A lone arginine stands out in the loops that form this site on a gammaproteobacterial serine acetyltransferase, where its neighbors include tyrosines, histidines and acidic residues. The binder is a nanobody, numbered sequentially along its chain. Nothing here is tested at the bench: structures and effects on binding are all model predictions.

Target sequence: MGDKKPFSWLRLFHRVFFCQRSRYLFWWRVAQYFYFSPHRFLHKLGIRIGASNNRKYCNDISLKTRIGKGLSLPHPIGIVLTNYCQLGEYVTIMQGVTIGVKEKEGKANIQVGNHVYIGCNSSIIGGEINIGDNAIIGAHALVLKDVGEGCRYINKMNFEINKYC

Starting nanobody: EVQLVESGGGLVQAGGSLRLSCAASGFTSGPFRRTWYRQAPGKEREWVAAIHGQGHTLYADSVKGRFTISRDNSKNTVYLQMNSLKPEDTAVYYCNVFRLGGSGVFLDYWGQGTQVTVSS

Backbone model:
Amino acid sequence: MGDKKPFSWLRLFHRVFFCQRSRYLFWWRVAQYFYFSPHRFLHKLGIRIGASNNRKYCNDISLKTRIGKGLSLPHPIGIVLTNYCQLGEYVTIMQGVTIGVKEKEGKANIQVGNHVYIGCNSSIIGGEINIGDNAIIGAHALVLKDVGEGCRYINKMNFEINKYC
Amino acid sequence: EVQLVESGGGLVQAGGSLRLSCAASGFTSGPFRRTWYRQAPGKEREWVAAIHGQGHTLYADSVKGRFTISRDNSKNTVYLQMNSLKPEDTAVYYCNVFRLGGSGVFLDYWGQGTQVTVSS
Repeated sequence: MGDKKPFSWLRLFHRVFFCQRSRYLFWWRVAQYFYFSPHRFLHKLGIRIGASNNRKYCNDISLKTRIGKGLSLPHPIGIVLTNYCQLGEYVTIMQGVTIGVKEKEGKANIQVGNHVYIGCNSSIIGGEINIGDNAIIGAHALVLKDVGEGCRYINKMNFEINKYC
Repeated sequence: EVQLVESGGGLVQAGGSLRLSCAASGFTSGPFRRTWYRQAPGKEREWVAAIHGQGHTLYADSVKGRFTISRDNSKNTVYLQMNSLKPEDTAVYYCNVFRLGGSGVFLDYWGQGTQVTVSS
């Protein structure tokens, strides 16, 4: 087990109120917890908190999305995650990432493994996609197929720089 | 500039142990992912183990329970303790540093590799 800083209420307070990325994630986790409460009041409160949190940061992450511990959103802006995806532990998602469904036939299943890095402005779109543990999705990638464990999915682009552009 | 130097490879009998080291220079501690890969002759390079900036470790199924990744931040060195070695573990082992940044530019550095040979 690797070393971690011990939990501190002062450190949590500082991160929640002064760090943008910790603030979004904290309220998303609170909203999800309330959303799955059997108490109708807490369930409705969870929906309200989640909607407000998503509007404030311009994200669209469903409270139904299963996401393991240690999610990192270094720039929690413009992130859209379908409720047809599941994320493992210690996933990193950069800004502008979309995990979405290509077809609405009820067979979408997007599984993201542990310690996956998803580069900025990338899209994972499909019916059935598995992203293996420790995979890396490069920036501006369009992922339409499985990515194996420890594999790197890199968008290779050709550029032209013309004298008259 | 990041430089990586692997060491600790060699010839070992099946069931034996080796400890690989990867000394790094040119970066400080942070969210850097430190990873071991291996490549056997005629095969594609495959992932073995990773340790992330917060100390969390992850292993490929083929080595889980036998290999342990660790690091010493004071020496910028990552270790791979390999126990209960099998002939199928024979490969060149590479260490890798992947720098996670917000700029969309990734820094991806590889060592030259160290040979591990497991005799039956």

That arginine, the target's Arg152, starts out in a salt bridge with the binder's Asp108 and a hydrogen bond with its Asn96. Nearby, the binder's Phe98 and Leu100 rest against the target's Tyr117. Each candidate carries mutations in the binder and is compared with the parent sequence, the best design up to that point, which changes only when a candidate beats it.

Q: What happens when Gly104 to Leu is made in CDR3?

A: The calculation disfavors it. Gly104 only grazes the target's Cys120 and Ala139, and with leucine the nanobody cannot be placed reliably. The loop may need glycine's small size or flexibility.

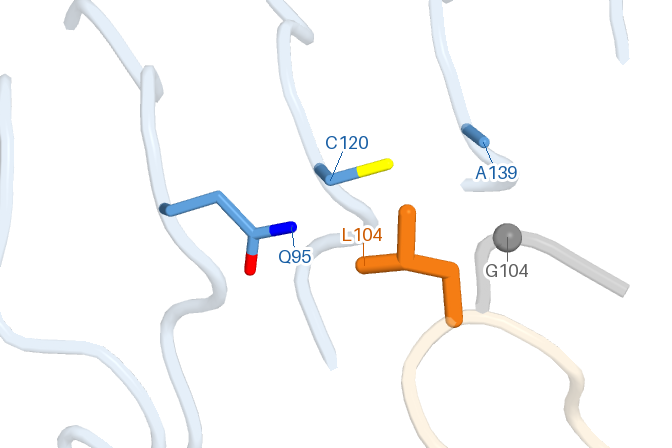
Gly104 to Leu near the target's Gln95, Cys120 and Ala139, with the old residue gray, the new one orange and the target blue. In every panel, a dashed line is a polar contact in that particular model; some don't hold up in repeat predictions, and the text doesn't count them.

Q: How does Asn96 to Tyr, also in CDR3, fare?

A: It is disfavored. Asn96 hydrogen-bonds to the target's Arg152, whereas the tyrosine version has no dependable binding mode. A large ring probably fits poorly where a short amide meets the arginine.

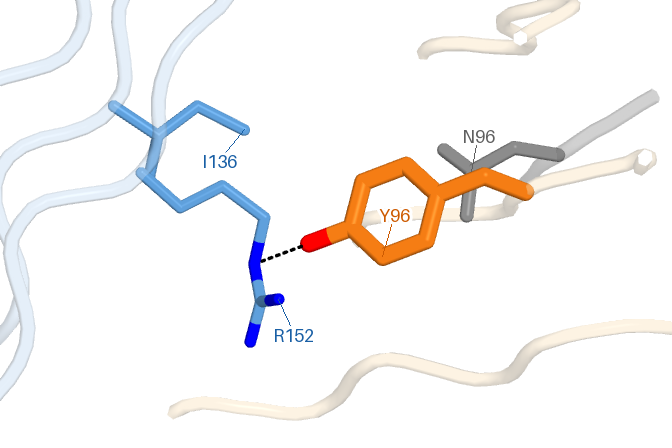
Asn96 to Tyr beside the target's Ile136 and Arg152.

Q: What about Leu58 to Asn in CDR2, together with Asn96 to Asp?

A: The pair is disfavored by the calculation, and its placement is uncertain. In the parent sequence, Leu58 lies against the target's Asn114, His115, Asp133 and Asn134. Aspartate could in principle pair with Arg152, so the loss of leucine's packing is a plausible cause, but neither mutation is isolated.

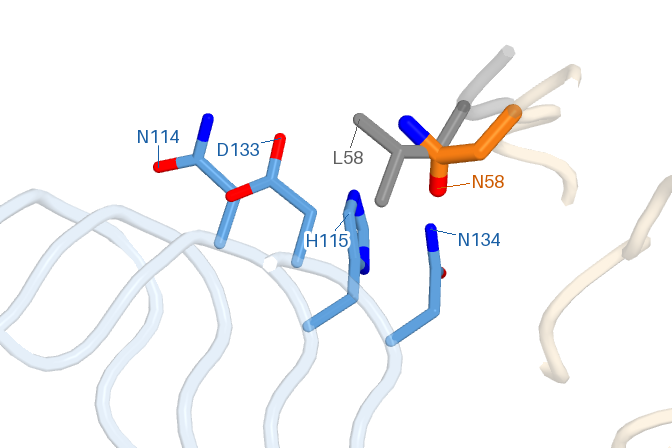
Leu58 to Asn among the target's Asn114, His115, Asp133 and Asn134.

Q: Does Arg34 to Met in CDR1 make a difference?

A: Yes, it is favored and joins the parent sequence. Neither side chain keeps contact with the target. Elsewhere, the binder's Trp47 gains a hydrogen bond to the target's Glu149 and leaves Asp133, while the binder's His52 leaves the target's His115. These shifts do not clearly explain the gain.

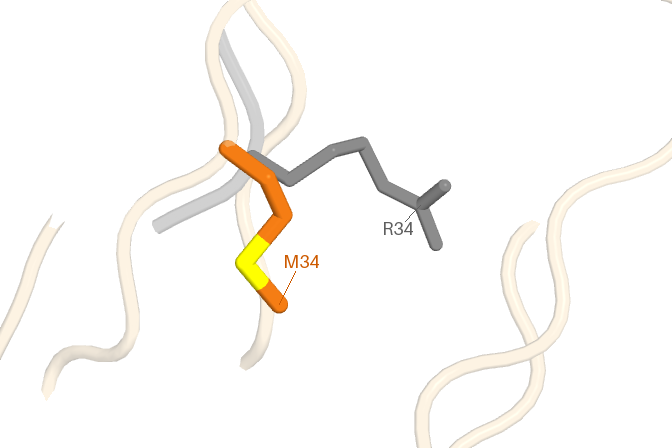
Arg34 to Met, with no target residue near enough to draw.

Q: How do Asn96 to Ser, Phe98 to Tyr and Phe106 to Tyr do together?

A: The calculation strongly disfavors them and finds no convincing arrangement. In the parent sequence, Asn96 bonds to the target's Arg152, both phenylalanines touch its Tyr117, and Phe98 also meets its Ile136. Serine may fall short, or a new hydroxyl may crowd the packing.

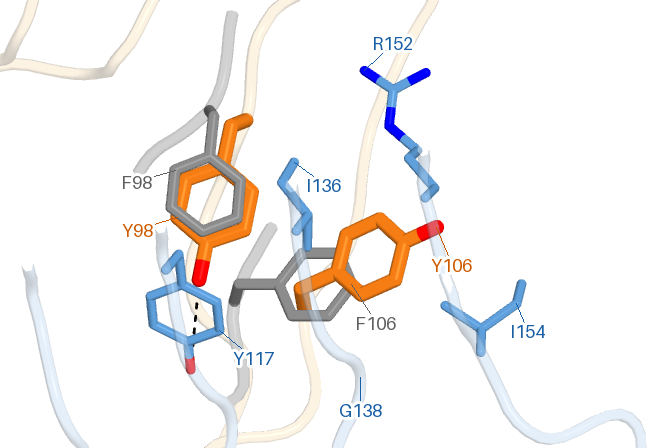
Phe106 to Tyr and Phe98 to Tyr near the target's Tyr117, Ile136, Arg152 and Ile154.

Q: What follows from Thr57 to Asp, Leu100 to Asn and Asp108 to Ser?

A: This candidate is heavily disfavored, with no trustworthy placement. Thr57 only brushes the target's His115, but Leu100 covers its Tyr117 and Asp108 pairs with its Arg152. Giving up both a hydrophobic contact and a salt bridge is the likely cost.

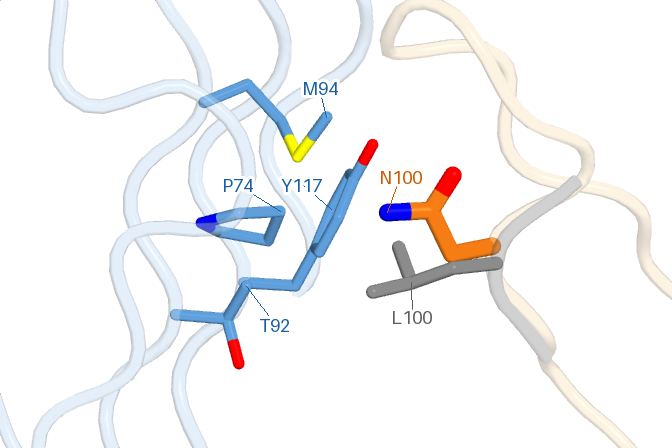
Leu100 to Asn, overlaid on the parent complex, near the target's Pro74, Thr92, Met94 and Tyr117.

Q: And Arg33 to Ile, Ala50 to Pro and Gln54 to Tyr?

A: They are disfavored by a wide margin, and the model cannot settle on a complex. Beforehand, Arg33 bonds to the backbone of the target's His115, Ala50 skims His115 and Asn134, and Gln54 leans on Tyr90. Isoleucine cannot make that side-chain bond, and proline may distort the binder's strand.

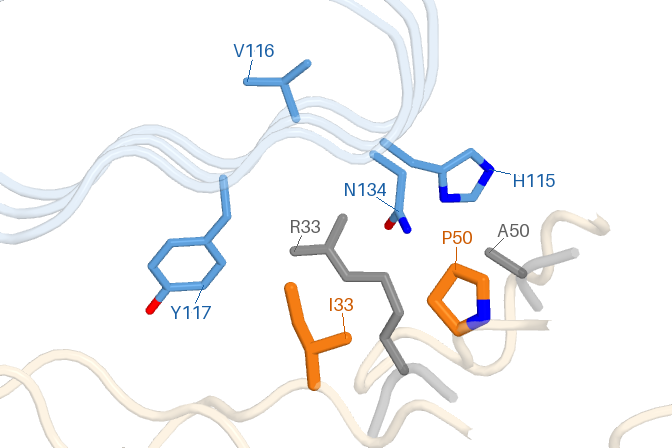
Arg33 to Ile and Ala50 to Pro near the target's His115, Tyr117 and Asn134.

Q: How does CDR2 take His52 to Asn with Gly53 to Asn?

A: The calculation favors the pair, and both are carried forward. His52 touches the target's Tyr90, while Asn52 sits against its His115; position 53 makes no lasting contact either way. The binder's Arg33 also gains packing with the target's Asn134 and Ile136, suggesting a closer fit.

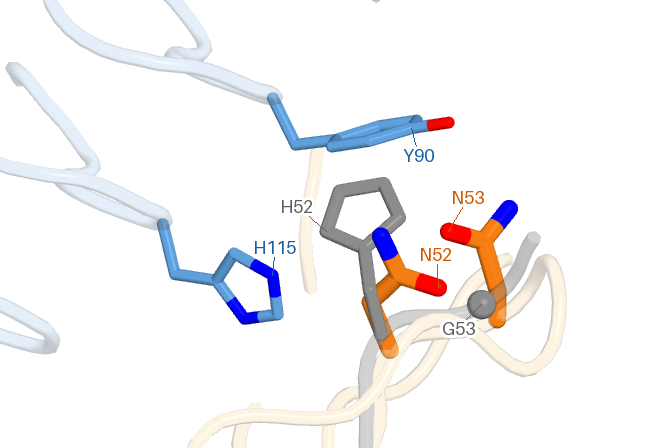
His52 to Asn and Gly53 to Asn near the target's Tyr90 and His115.

Q: What does Arg33 to Glu do?

A: It is disfavored. Arg33 bonds to the backbone of the target's His115 and Asn134 and to the Asn134 side chain, and lies along Ile136. Glu33 holds none of this, probably because it is shorter and cannot donate hydrogen bonds to backbone carbonyls.

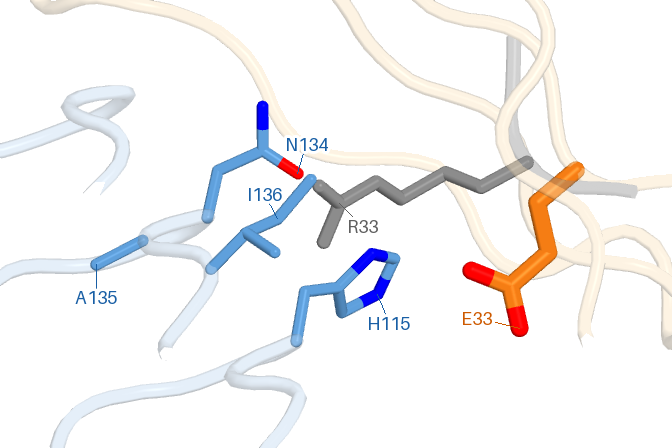
Arg33 to Glu beside the target's His115, Asn134, Ala135 and Ile136.

Q: What comes of Phe106 to Ile with Asp108 to Tyr?

A: The calculation disfavors this candidate. Position 106 moves from the target's Gly138 and Ile154 to its Tyr117. Tyr108 rests against Ile136 and Arg152 but cannot form the salt bridge, and the binder's Tyr37 and Asn96 lose their bonds to Arg152 too. Packing seems a poor substitute for that polar network.

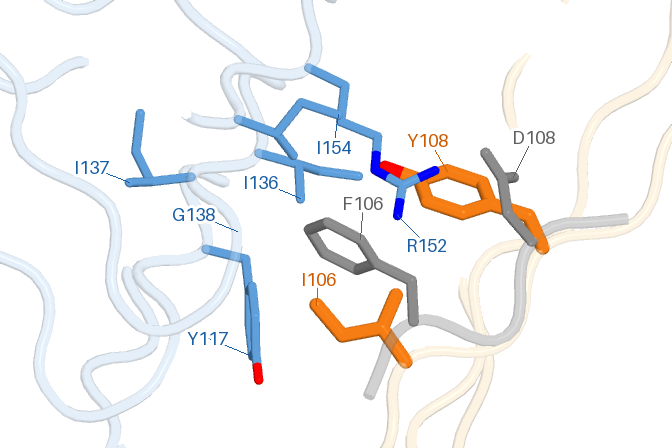
Phe106 to Ile and Asp108 to Tyr near the target's Tyr117, Ile136, Arg152 and Ile154.

Q: What if Arg33 to Glu comes with Val105 to Gly and Phe106 to Tyr?

A: The combination is favored and becomes the parent sequence. Glu33 gives up arginine's contacts but now bonds to and rests against the target's His115. Where Val105 made no stable contact, the Gly105 backbone bonds to the target's Tyr117, and position 106 moves from Gly138 and Ile154 onto Tyr117 and Ile136.

The binder's Ser103 also gains a backbone bond to the target's Gln95, and its Tyr37 settles against the target's Gly150. Since Glu33 alone is disfavored, the gain seems to depend on one or both CDR3 mutations.

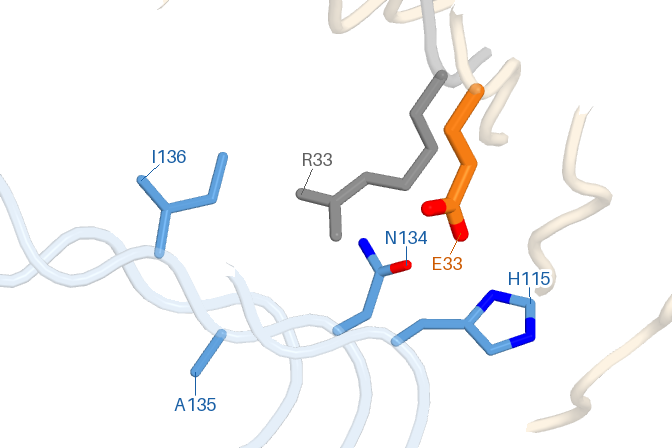
Arg33 to Glu with the target's His115, Asn134, Ala135 and Ile136.

Q: How do Thr35 to Asn, Gln54 to Leu and Gly105 to Leu compare?

A: They are strongly disfavored, leaving the binding mode unresolved. Thr35 and Gln54 make only glancing contact with the target's Asn134 and Tyr90, respectively, while Gly105 bonds to its Tyr117. Leucine might disturb that stretch of CDR3, though any of the three could contribute.

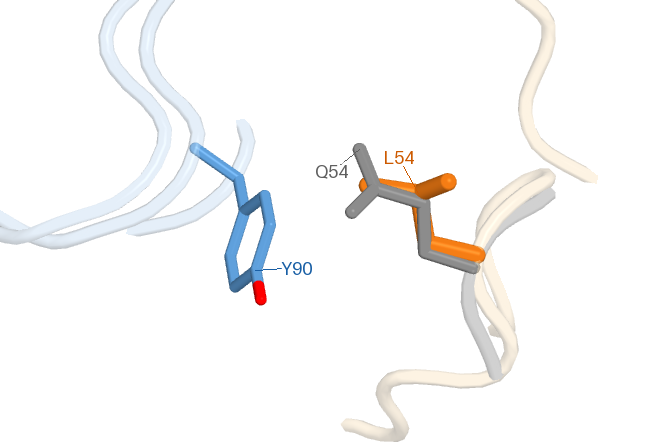
Gln54 to Leu, overlaid on the parent complex, beside the target's Tyr90.

Q: What is the effect of Phe32 to Asp with Gln54 to Asp?

A: Favored by the calculation, both enter the parent sequence. Position 32 has no persistent target contact before or after. Asp54 sits against the target's Tyr90, which glutamine only grazed, and the binder's Thr35 gains a hydrogen bond to the target's Asn134. The shorter side chain at 54 may fit better, but the credit cannot be divided.

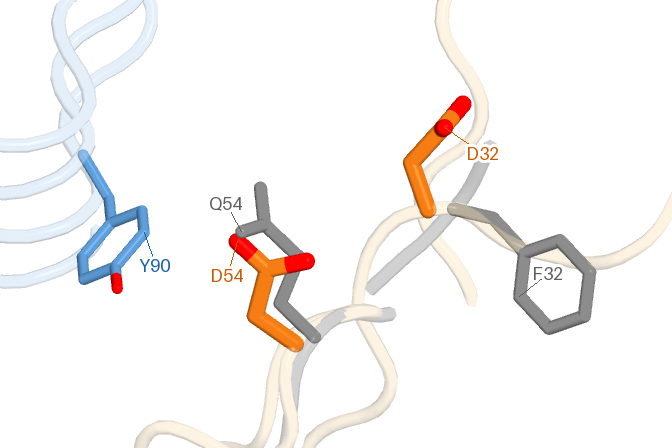
Gln54 to Asp and Phe32 to Asp, with the target's Tyr90.

Q: Where do Leu58 to Arg and Ser103 to Ala lead?

A: To a sharply disfavored candidate with no reliable placement. Leu58 nestles against the target's Asn114, His115 and Asp133, and Ser103 bonds to its Gln95. Alanine could keep that backbone bond, so the long, charged arginine is the likelier problem.

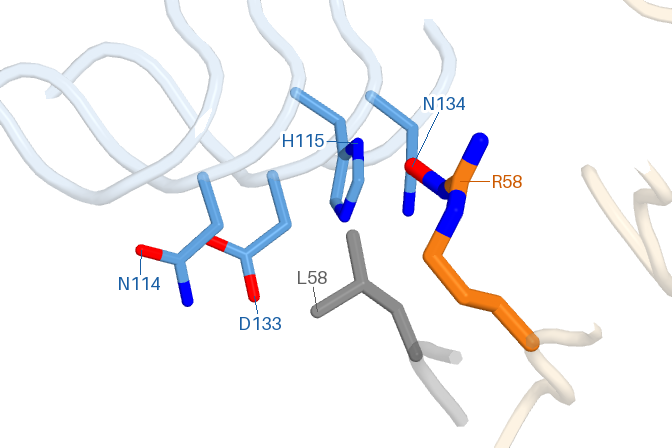
Leu58 to Arg among the target's Asn114, His115, Asp133 and Asn134.

Q: How are Phe98 to Gln and Gly105 to Thr judged?

A: The calculation strongly disfavors them and cannot position the nanobody with confidence. Phe98 spans the target's Tyr117 and Ile136, while Gly105 now only skims Tyr117. Glutamine gives up a broad hydrophobic face, and branched threonine may constrain the loop.

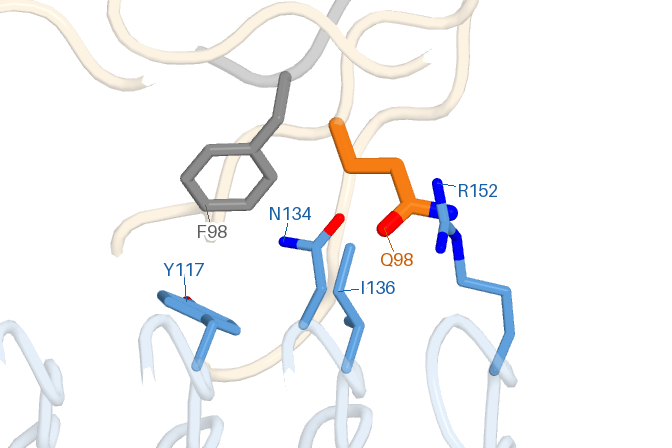
Phe98 to Gln, overlaid on the parent complex, near the target's Tyr117, Asn134, Ile136 and Arg152.

Q: What about Glu33 to Leu, Ser103 to Asn and Tyr106 to Trp?

A: They are heavily disfavored. Leu33 still touches the target's His115 but loses glutamate's bonds to it and to Asn134. Asn103 merely brushes His75 and Gln95, without the backbone bond, and Trp106 keeps Tyr117 but trades Ile136 for Ile154.

The binder's Trp47 switches its bond from the target's Asn134 to Glu149, and the binder's His56 stops resting against His115. Lost hydrogen bonds probably account for much of the drop.

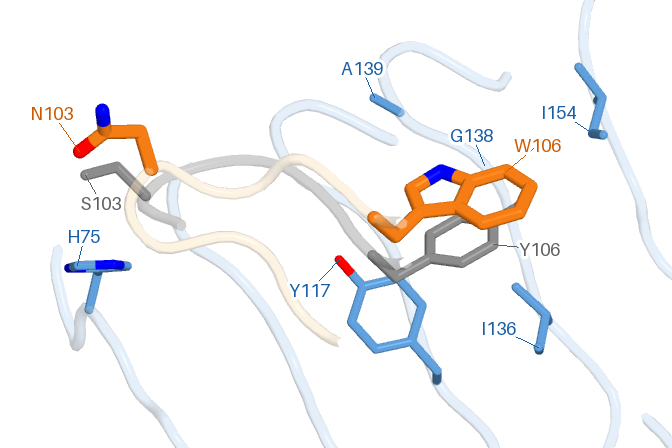
Tyr106 to Trp and Ser103 to Asn near the target's His75, Tyr117, Ile136 and Ile154.

Q: What results from Leu100 to Ile with Ser103 to Gly?

A: The calculation is about neutral, so the parent sequence stays. Ile100 keeps the target's Tyr117 while exchanging Pro74 for Thr92 and Met94, and Gly103 retains the backbone bond to Gln95. Both appear to do their predecessors' jobs.

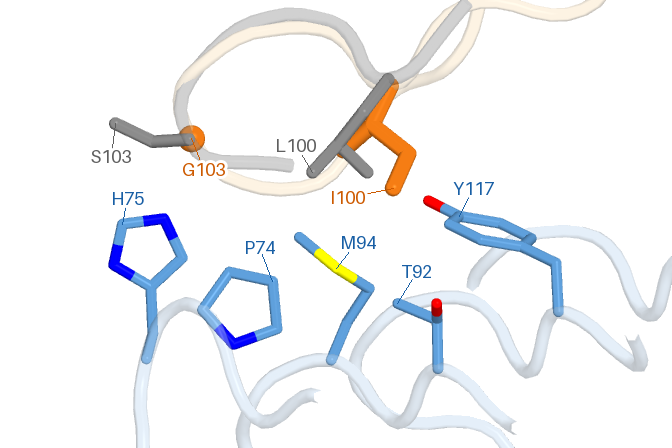
Leu100 to Ile and Ser103 to Gly near the target's Pro74, His75, Thr92, Met94 and Tyr117.

Q: How do Gly105 to Asn and Tyr106 to Lys fare?

A: They are strongly disfavored. Gly105 skims the target's Tyr117 and Tyr106 covers Tyr117 and Ile136, but neither replacement stays in contact. The nanobody shifts: its Trp47 meets the target's Asp133, its Thr35 loses the bond to Asn134, and its Asp54 leaves Tyr90. Charged lysine likely suits this hydrophobic patch poorly.

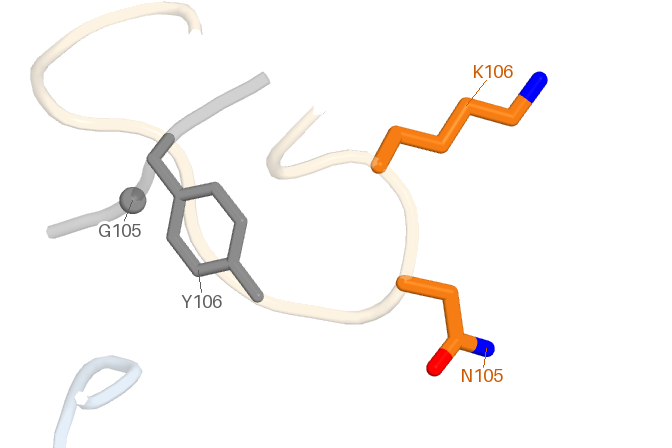
Tyr106 to Lys and Gly105 to Asn, with the parent overlaid on the candidate and no target residue near enough to draw.

The best design overall is the parent sequence formed by Phe32 to Asp with Gln54 to Asp. It also carries Glu33, Met34, Asn52, Asn53, Gly105 and Tyr106. The calculation strongly favors it over the start and predicts its interface with confidence.

Final nanobody: EVQLVESGGGLVQAGGSLRLSCAASGFTSGPDEMTWYRQAPGKEREWVAAINNDGHTLYADSVKGRFTISRDNSKNTVYLQMNSLKPEDTAVYYCNVFRLGGSGGYLDYWGQGTQVTVSS

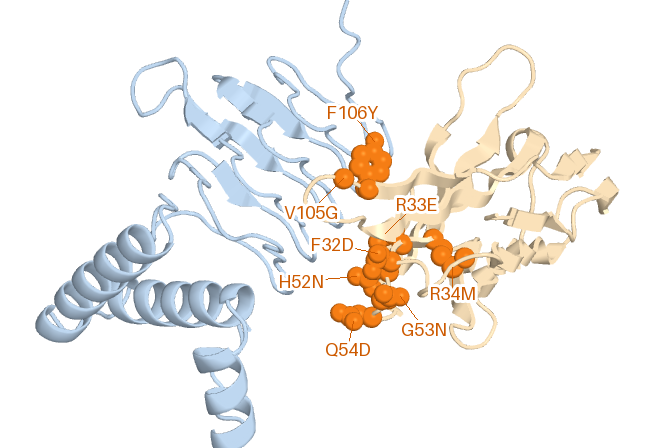
The final complex, with the target pale blue, the binder pale orange and side chains that differ from the start as orange spheres.

Against this target, the predictions favor a polar network around its Arg152, supplied by the binder's Asp108, Asn96 and Tyr37. For the target's Tyr117 and Ile136, they favor aromatic rings at binder positions 98 and 106, with leucine or isoleucine at 100. They also favor glycine at 104 and 105, and serine or glycine at 103, whose backbone reaches the target's Gln95.

Around the target's His115 and Asn134, the preferred binder keeps Leu58 and Asn52 for packing and Thr35, Trp47 and His56 for hydrogen bonds, with Asp54 against the target's Tyr90. Position 33 appears to need a hydrogen-bonding side chain, with glutamate favored only alongside the altered CDR3.

The predictions argue against removing the salt bridge, enlarging the CDR3 glycines, or putting strongly polar side chains at 58, 98, 100 or 106, though most of these warnings come from combined mutations.